Target, holo-[acyl-carrier-protein] synthase from Clostridia: MSIGIDIVEVERIKRACKNKRFFKKIFSDKEINTLNENKFFFQSIAARFAAKEAVAKALGTGIGEVSWKDIEILKDEKGKPRVFLYGKAKDIFLKKGFKFIDISLSHTKEYACAVACIMGGLFDESGNAGNHEENG

Starting binder, a 120-residue nanobody (VHH): EVQLVESGGGLVQAGGSLRLSCAASGFTFDVLLNTWYRQAPGKEREWVAAIDFLDKTNYADSVKGRFTISRDNSKNTVYLQMNSLKPEDTAVYYCNVLAIDDDDNEVDYWGQGTQVTVSS

Backbone model:
């Protein structure tokens, strides 16, 4: 199991978003369209930014080795956030044998945080048994 | 013209410290990300550390707790403080700047590299 966590000040995101060029390089068009209708817009953006950072950390890397757009955060039909990996982030996920990724987001007026949990590879269905130890 | 100049490399004994600097000049673009990479002879280039436009930092697992990236915007300079150096840290270290130019294109700028050699 690999875990990443990140926290960010909403006000820093507000200031950065004054430069729309930064915003469009960090978020996909689909992410932007999903967020524009939310009255907690900056808190939601801050949470997604924290989620991208948390996922990169859980992969064992960080933003720099993977880009922000390699990690897309969208909502499903029920409003649950879902993670989609592309490019280098997907390559690392697959190379390490990871199978599951999930995230949780939260925010206040002033702060947003995210946690990412990535599982698989070292655990199969019987991961509590010694299968990996016996097979190497 | 944009130029990145690395400095601070050299020969150091294992357990020692070095501080690398990457000074940028001629820069008028919006900077998204400052990154350090390294490349040992005969190996692929390896990502080391990054600092983004919100000053959030990230490190490769191999350097976490030993290396610290920082930035002084008043000097357009990025630093890599390297402590507890090991022979396996021996490499040419490169700085990279990811920016957005006047035409909204992403542009990468690279320095020429600075050699770090760690001996026992």
């Amino acid at each position: 199991m690999s875990i990443g966590i990140d926290i960010v000040e909403v006000e820093r995101i507000k200031r950065a978003c004054k430069n729309k060029r930064f915003f469009k390089k960090i978020f996909s068009d689909k992410e932007i369209n999903t967020l524009n209708e939310n009255k907690f817009f900056f808190q939601s953006i801050a949470a997604r930014f924290a989620a991208k950072e948390a996922v990169a950390k859980a992969l064992g890397t960080g933003i720099g080795e993977v880009s922000w757009k390699d990690i897309e955060i969208l909502k499903d039909e029920k409003g649950k956030p879902r993670v989609f990996l592309y490019g280098k982030a997907k390559d690392i996920f697959l190379k390490k044998g990871f199978k599951f990724i999930d995230i949780s987001l939260s925010h206040t007026k002033e702060y947003a945080c995210a946690v990412a949990c990535i599982m698989g590879g070292l655990f199969d269905e019987s991961g509590n048994a010694g299968n990996h130890e016996e097979n190497g | 013209e944009v130029q990145l100049v690395e400095s601070g490399g050299g020969l150091v004994q294992a357990g020692g410290s070095l501080r690398l600097s990457c000074a940028a000049s001629g820069f008028t673009f919006d900077v998204l990300l400052n990154t350090w990479y390294r490349q040992a002879p005969g190996k692929e280039r390896e990502w080391v550390a990054a600092i983004d436009f919100l000053d959030k930092t990230n490190y490769a697992d191999s350097v976490k707790g030993r290396f610290t990236i920082s930035r002084d915007n008043s000097k357009n300079t990025v630093y890599l403080q390297m402590n507890s150096l090991k022979p396996e840290d021996t490499a040419v270290y490169y700085c990279n700047v990811l920016a957005i130019d006047d035409d909204d294109n992403e542009v990468d700028y690279w320095g020429q590299g600075t050699q770090v050699t760690v001996s026992s």

The site combined helical target residues (including R12, R21, F22, K25, F49, E53 and W68), a strand at D6 to V8 and a loop running from G60 to S67. At the start, the binder's CDR1 and CDR3 lay against target R21, F22 and K25. CDR2 reached from the target's aromatic residues to R12 and the strand, and framework W47 rested on the target loop.

None of these binders was made or assayed, and all structures and binding effects are predictions. Each variant was compared with the reference, the best design up to that point. Residues are numbered sequentially along each chain, without an antibody numbering scheme.

## Variant 1: D52W

The D52W variant was predicted to leave the binder far less able to bind the target. In CDR2, D52 had packed against target W68 while lying close to the like charge of target E53. Tryptophan removed that charge, but the complex could no longer be modelled reliably, perhaps because the large ring did not fit. The starting design remained the reference.

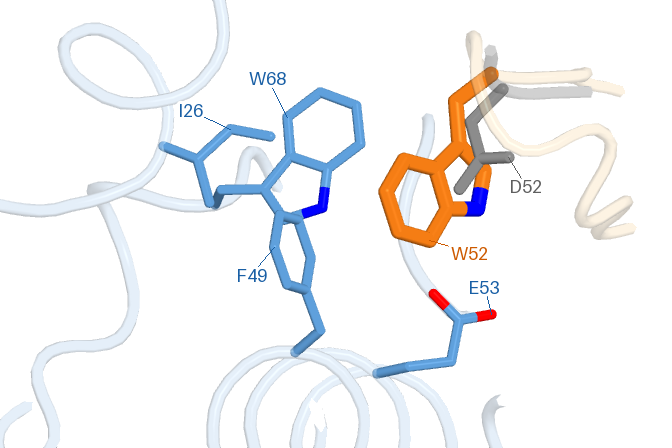
D52W near target I26, F49, E53 and W68, with the old side chain in gray, the new one in orange and target residues in blue. Only one of the repeated predictions is pictured each time, with dashes for its possible hydrogen bonds; only those that persist from model to model count as bonds in the text.

## Variant 2: K56N/I100Y

Under K56N/I100Y, interaction with the target was expected to be disfavoured. K56 in CDR2 had formed a salt bridge with target D6 and a hydrogen bond to the backbone of I7. I100 in CDR3 had lain against target R21, F22 and K25. No dependable binding geometry emerged for the variant. Either the shorter, uncharged asparagine or the bulkier tyrosine could have been responsible, and neither was kept.

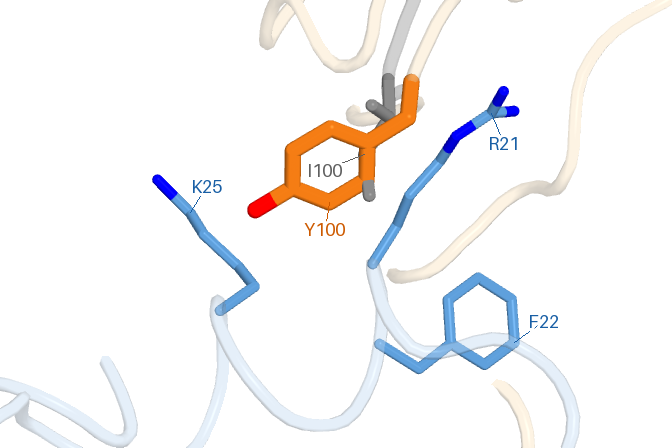
The I100Y replacement beside target R21, F22 and K25.

## Variant 3: D101Y

With D101Y, the modelled complex was more stable. This CDR3 position hydrogen-bonded to target R21 through its backbone both before and after, so its own contacts did not explain the gain. Elsewhere, binder F53 gained a backbone hydrogen bond to target R12 but left A16 and I26. Binder L54 reached target V8, and binder D30 lost its salt bridge with R21. The variant became the reference.

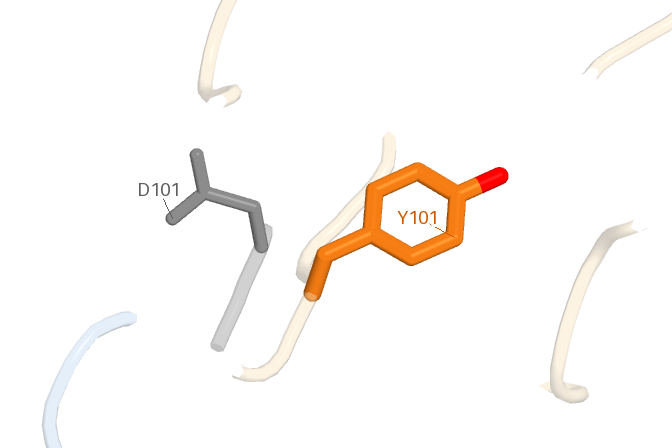
D101Y, with the old binder laid onto the new pose and no target residue close enough to be drawn.

## Variant 4: L33N/D108K

The binder was altered by L33N/D108K, and its predicted grip on the target tightened greatly. In CDR1, L33 had touched target I63 and W68, whereas asparagine kept only I63. In CDR3, D108 had made no lasting contact, but lysine lay along target E65 and hydrogen-bonded to its backbone.

The binder also shifted on the target. Its T35 gained a hydrogen bond to the backbone of target I63 and its D30 regained the salt bridge with R21, while its W47 moved off G64 and E65. Better pairing with the target loop's backbone may have helped, though this variant alone could not divide the credit. Both replacements entered the reference.

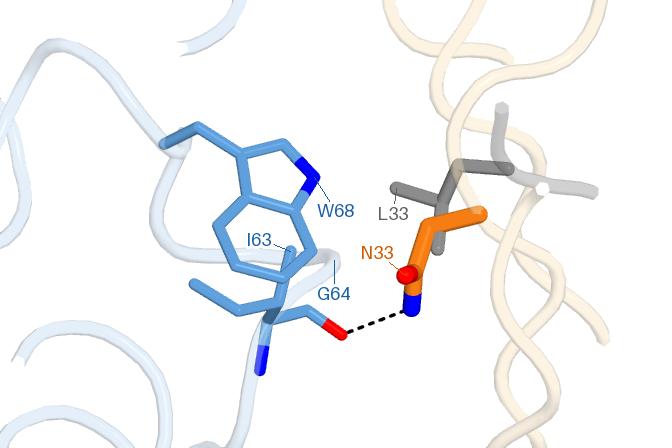
The L33N replacement with target I63, G64 and W68.

## Variant 5: N58S

N58S was thought to leave the binder about as able to bind as before. N58 in CDR2 had packed against target K57 and hydrogen-bonded to it, while the shorter serine only grazed it. That bond apparently contributed little, as can happen when water offers an equally good partner. The reference was unchanged.

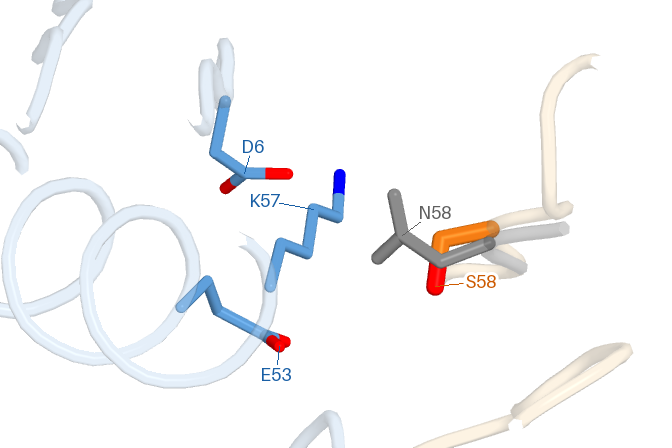
The N58S replacement near target D6, E53 and K57.

## Variant 6: N33L

Under N33L, the computed interaction was strongly disfavoured. This reversal restored leucine while retaining binder K108, so it isolated position 33. Leucine touched target G64 and W68 as well as I63, but binder T35, Y37 and K56 lost their hydrogen bonds to the backbone of target I63, T61 and I7, respectively. A new bond from binder W47 to I63 did not compensate. A small polar residue seemed to let its neighbours seat better against the loop, and N33 stayed.

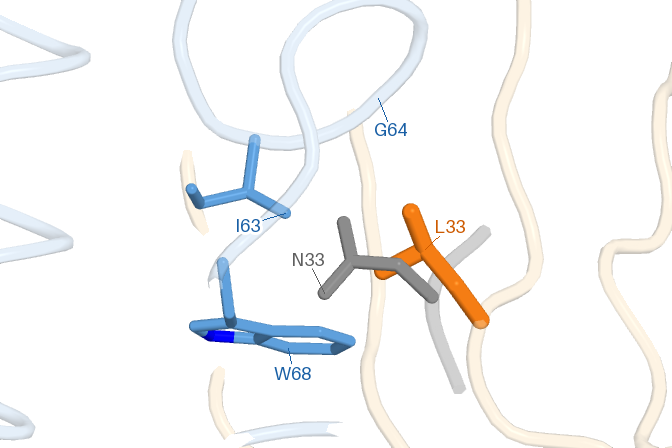
The N33L replacement with target I63, G64 and W68.

## Variant 7: D52T

Once the binder acquired D52T, the complex was predicted to be much less stable. Threonine removed the like-charge pairing with target E53 and packed against target I63 and W68. However, the binder shifted: its N33 left I63, and its T35 and Y37 lost their bonds to the loop backbone. Aspartate may have supported the binding geometry in a way that outweighed any repulsion, and it was retained.

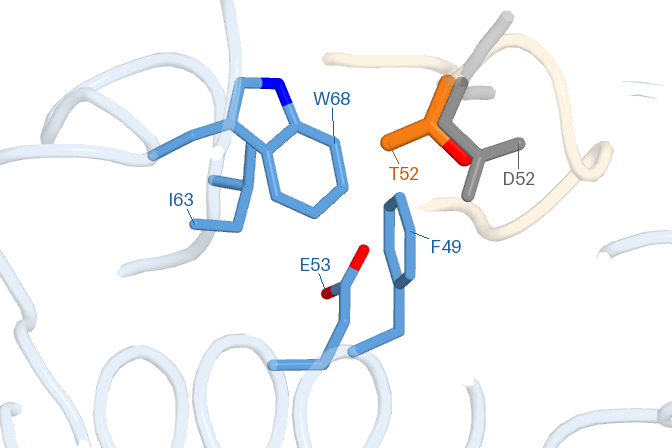
The D52T replacement among target F49, E53, I63 and W68.

## Variant 8: L32V/D55H

L32V/D55H kept the binder's modelled grip about as it was. L32 in CDR1 had touched target F22, K25 and W68, and the smaller valine reached only F22. Position 55 in CDR2 merely brushed target R12 as either aspartate or histidine. Neither side chain appeared critical here, although opposing effects could have cancelled. The pair was not carried forward.

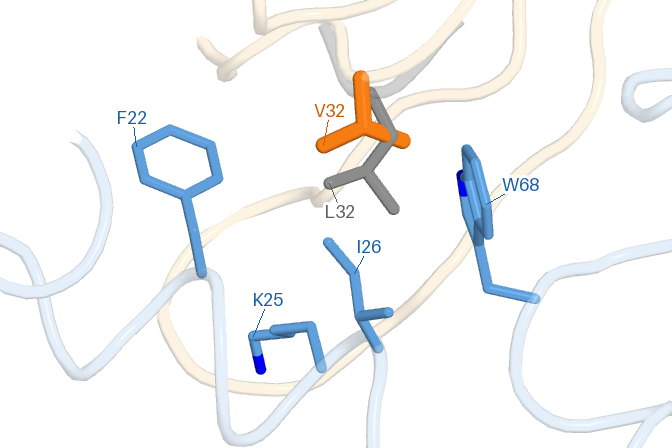
The L32V replacement near target F22, K25, I26 and W68.

## Variant 9: L54I

The L54I variant was expected to be better able to bind the target. Isoleucine kept this CDR2 position's backbone hydrogen bond to target R12 and its packing against R12 and F49, while giving up A16. Binder K108 gained a hydrogen bond to target S67, and binder L32 left K25. Branching nearer the backbone may have steadied CDR2, but the contacts gave no clear explanation. This became the reference.

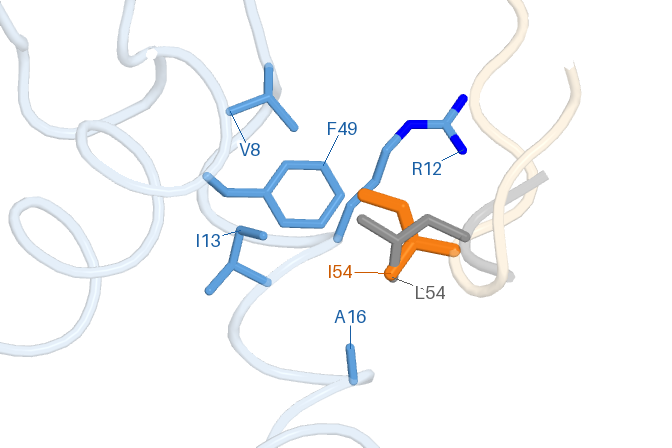
The L54I replacement among target V8, R12, I13, A16 and F49.

## Variant 10: N33Y/D103Y

Under N33Y/D103Y, the interaction was predicted to be heavily disfavoured. Binder N33 had by then been packing against target I63 and W68 and hydrogen-bonding to W68, while D103 in CDR3 had scarcely reached target R21. The variant could not be placed on the target with confidence. Crowding at position 33 would agree with the leucine result, but D103Y could also have contributed. Both were dropped.

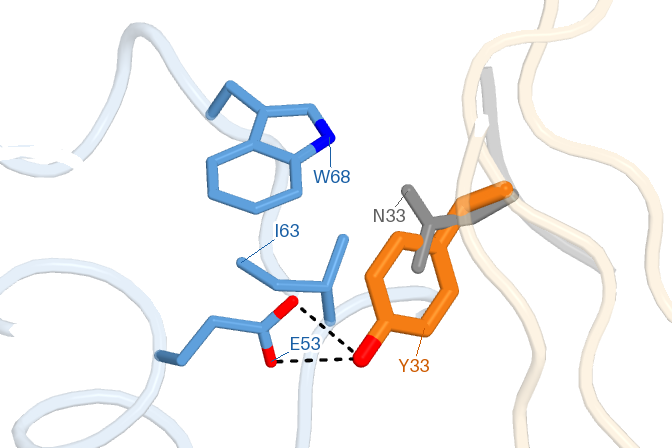
The N33Y replacement near target E53, I63 and W68.

## Variant 11: D30P

With D30P, the computed complex was about as stable as before. Proline gave up this CDR1 position's salt bridge with target R21, but packed against R21 and kept the contact with F22. Binder L32 also regained target K25, and binder Y37 settled against T61. The added packing may have offset the lost charge pair. D30 remained in the reference.

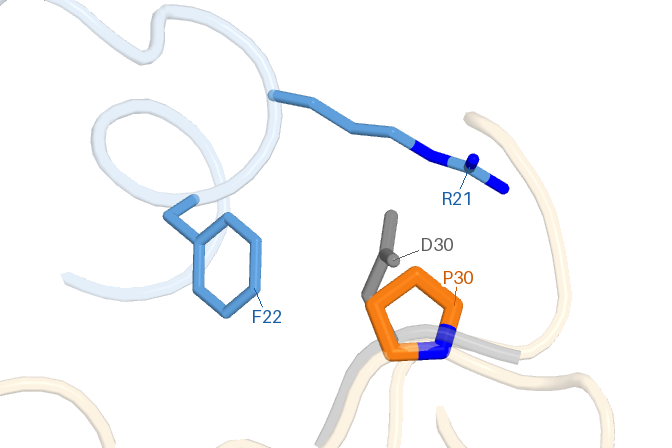
The D30P replacement beside target R21 and F22.

## Variant 12: N33D

After N33D, the binder's predicted hold on the target was essentially unchanged. Aspartate preserved the packing against target I63 and W68 and the hydrogen bond to W68, although it brought a negative charge near target E53. Binder K56 gained a salt bridge with E53 and lost its bond to I7. Since aspartate and asparagine are nearly the same shape, size and polarity seemed to matter more here than charge. N33 was kept.

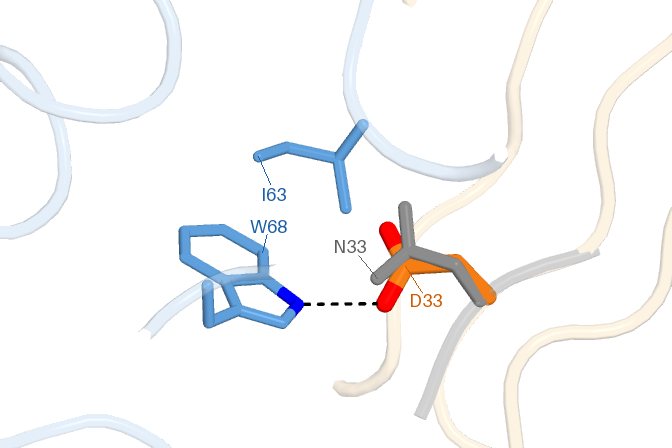
The N33D replacement with target I63 and W68.

## Variant 13: F53Y/N58H/I100T

F53Y/N58H/I100T was thought to leave the binder better able to bind. Binder F53 had packed against target A16, F22, I26 and F49. Tyrosine kept F22 and I26 and added K25, with which it also formed a hydrogen bond. H58 packed against and hydrogen-bonded to both target E53 and K57, where asparagine had reached only K57. T100 largely withdrew from target R21, F22 and K25, while binder D30 formed a salt bridge with K25.

The new polar contacts may have suited this charged surface, but no single replacement could be credited. All three entered the reference.

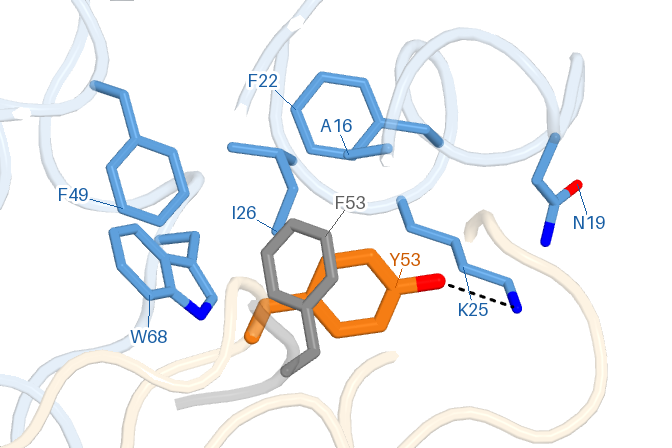
The F53Y replacement among target A16, N19, F22, K25, I26, F49 and W68.

## Variant 14: K56Y/E106I

Under K56Y/E106I, the modelled interaction was strongly disfavoured. Y56 still lay against target V8 and R12, but traded lysine's salt bridge with D6 and hydrogen bond to I7 for bonds to E9. In CDR3, E106 had hydrogen-bonded to target S67 and touched K69, close to the like charge of D70. Isoleucine offered only packing against S67 and W68. The new contacts apparently could not replace the old polar ones, though the two effects were not separated. Neither replacement was kept.

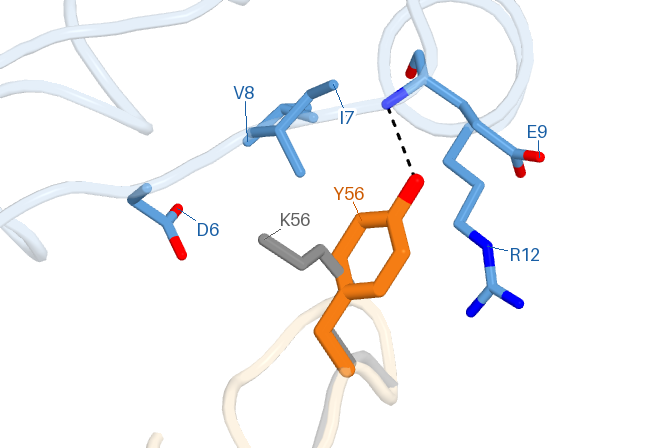
The K56Y replacement near target D6, I7, V8, E9 and R12.

## Variant 15: D52S

With D52S, the complex was expected to be far less stable. Binder D52 had been packing against target F49, E53 and W68. Serine touched only W68, and binder Y53 lost its hydrogen bond to target K25. Larger and smaller neutral residues had now all fared badly here, suggesting that aspartate's particular shape or charge helped organise CDR2. The reference stood.

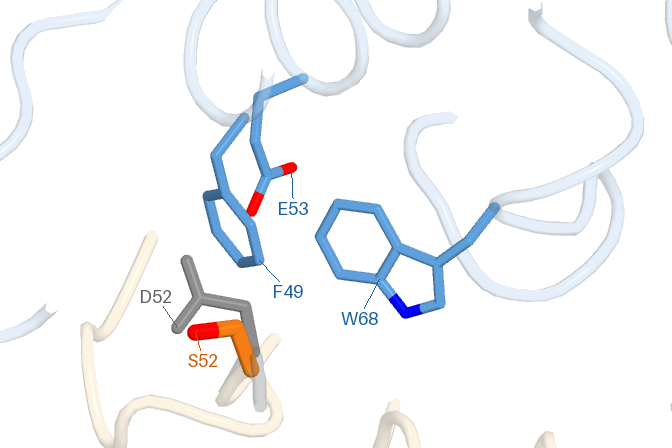
The D52S replacement with target F49, E53 and W68.

## Variant 16: D30G/L32Y

The binder was altered by D30G/L32Y, which loosened its predicted grip. D30 had formed a salt bridge with target K25, and L32 had packed against target K25 and W68, with a backbone hydrogen bond to W68. Neither new residue held a persistent contact, and binder D52 also came away from target E53 and W68. Glycine's flexibility or tyrosine's bulk may have unsettled CDR1. The pair was not adopted.

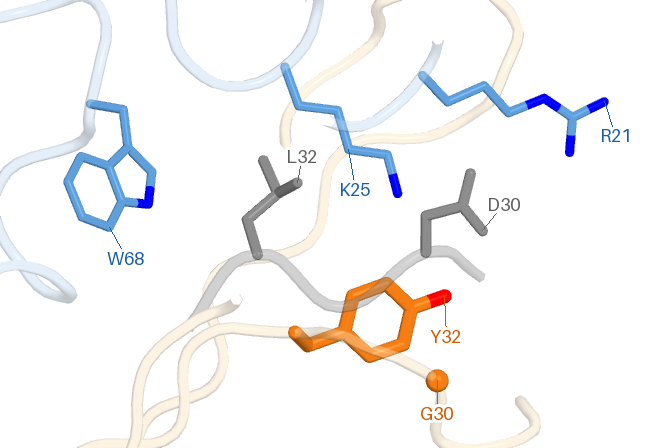
The L32Y and D30G replacements near target R21, K25 and W68.

## Variant 17: D30R

D30R was predicted to leave the binder less able to bind. Arginine still lay against target K25, but placed a positive charge where aspartate had formed a salt bridge. Since neutral proline had been tolerated in an earlier reference, repulsion may have mattered more than the missing bridge. D30 was retained.

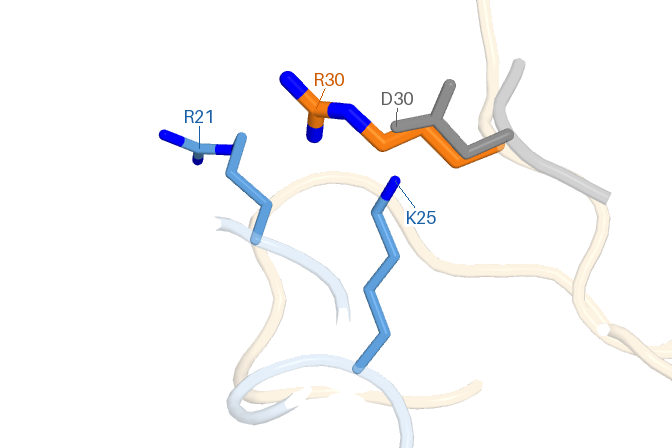
The D30R replacement beside target R21 and K25.

## Resulting design

The best design was variant 13, which carried L33N/F53Y/L54I/N58H/I100T/D101Y/D108K. It was predicted to bind far better than the starting nanobody, and its interface was modelled with confidence.

Final sequence: EVQLVESGGGLVQAGGSLRLSCAASGFTFDVLNNTWYRQAPGKEREWVAAIDYIDKTHYADSVKGRFTISRDNSKNTVYLQMNSLKPEDTAVYYCNVLATYDDDNEVKYWGQGTQVTVSS

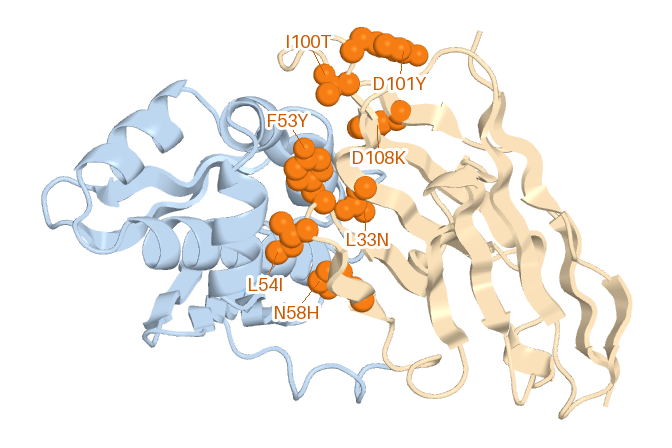
The whole final complex, with the target in pale blue, the binder in pale orange and side chains that differ from the start as orange spheres.

## What the target wanted from a binder

The predictions most clearly favoured aspartate at binder position 52, among target F49, E53 and W68, and a small polar residue, asparagine or aspartate, at position 33 beside target I63. The favoured geometry let binder T35, Y37 and K108 hydrogen-bond to the backbone of the target loop.

Isoleucine was preferred to leucine at binder position 54, against target R12 and F49, and tyrosine to aspartate at 101, for reasons the contacts left unclear. The best model also placed binder Y53 against target F22, K25 and I26, H58 at E53 and K57, K56 at D6 and E106 at S67. Support for those four side chains came only from combined replacements.

The changes to avoid, according to the predictions, were replacing binder D52 to relieve its apparent charge clash, putting leucine or probably any bulkier residue at position 33, and setting a positive charge at position 30 next to target K25. Added hydrophobic contact was a poor trade when it cost the hydrogen bonds to the target's loop.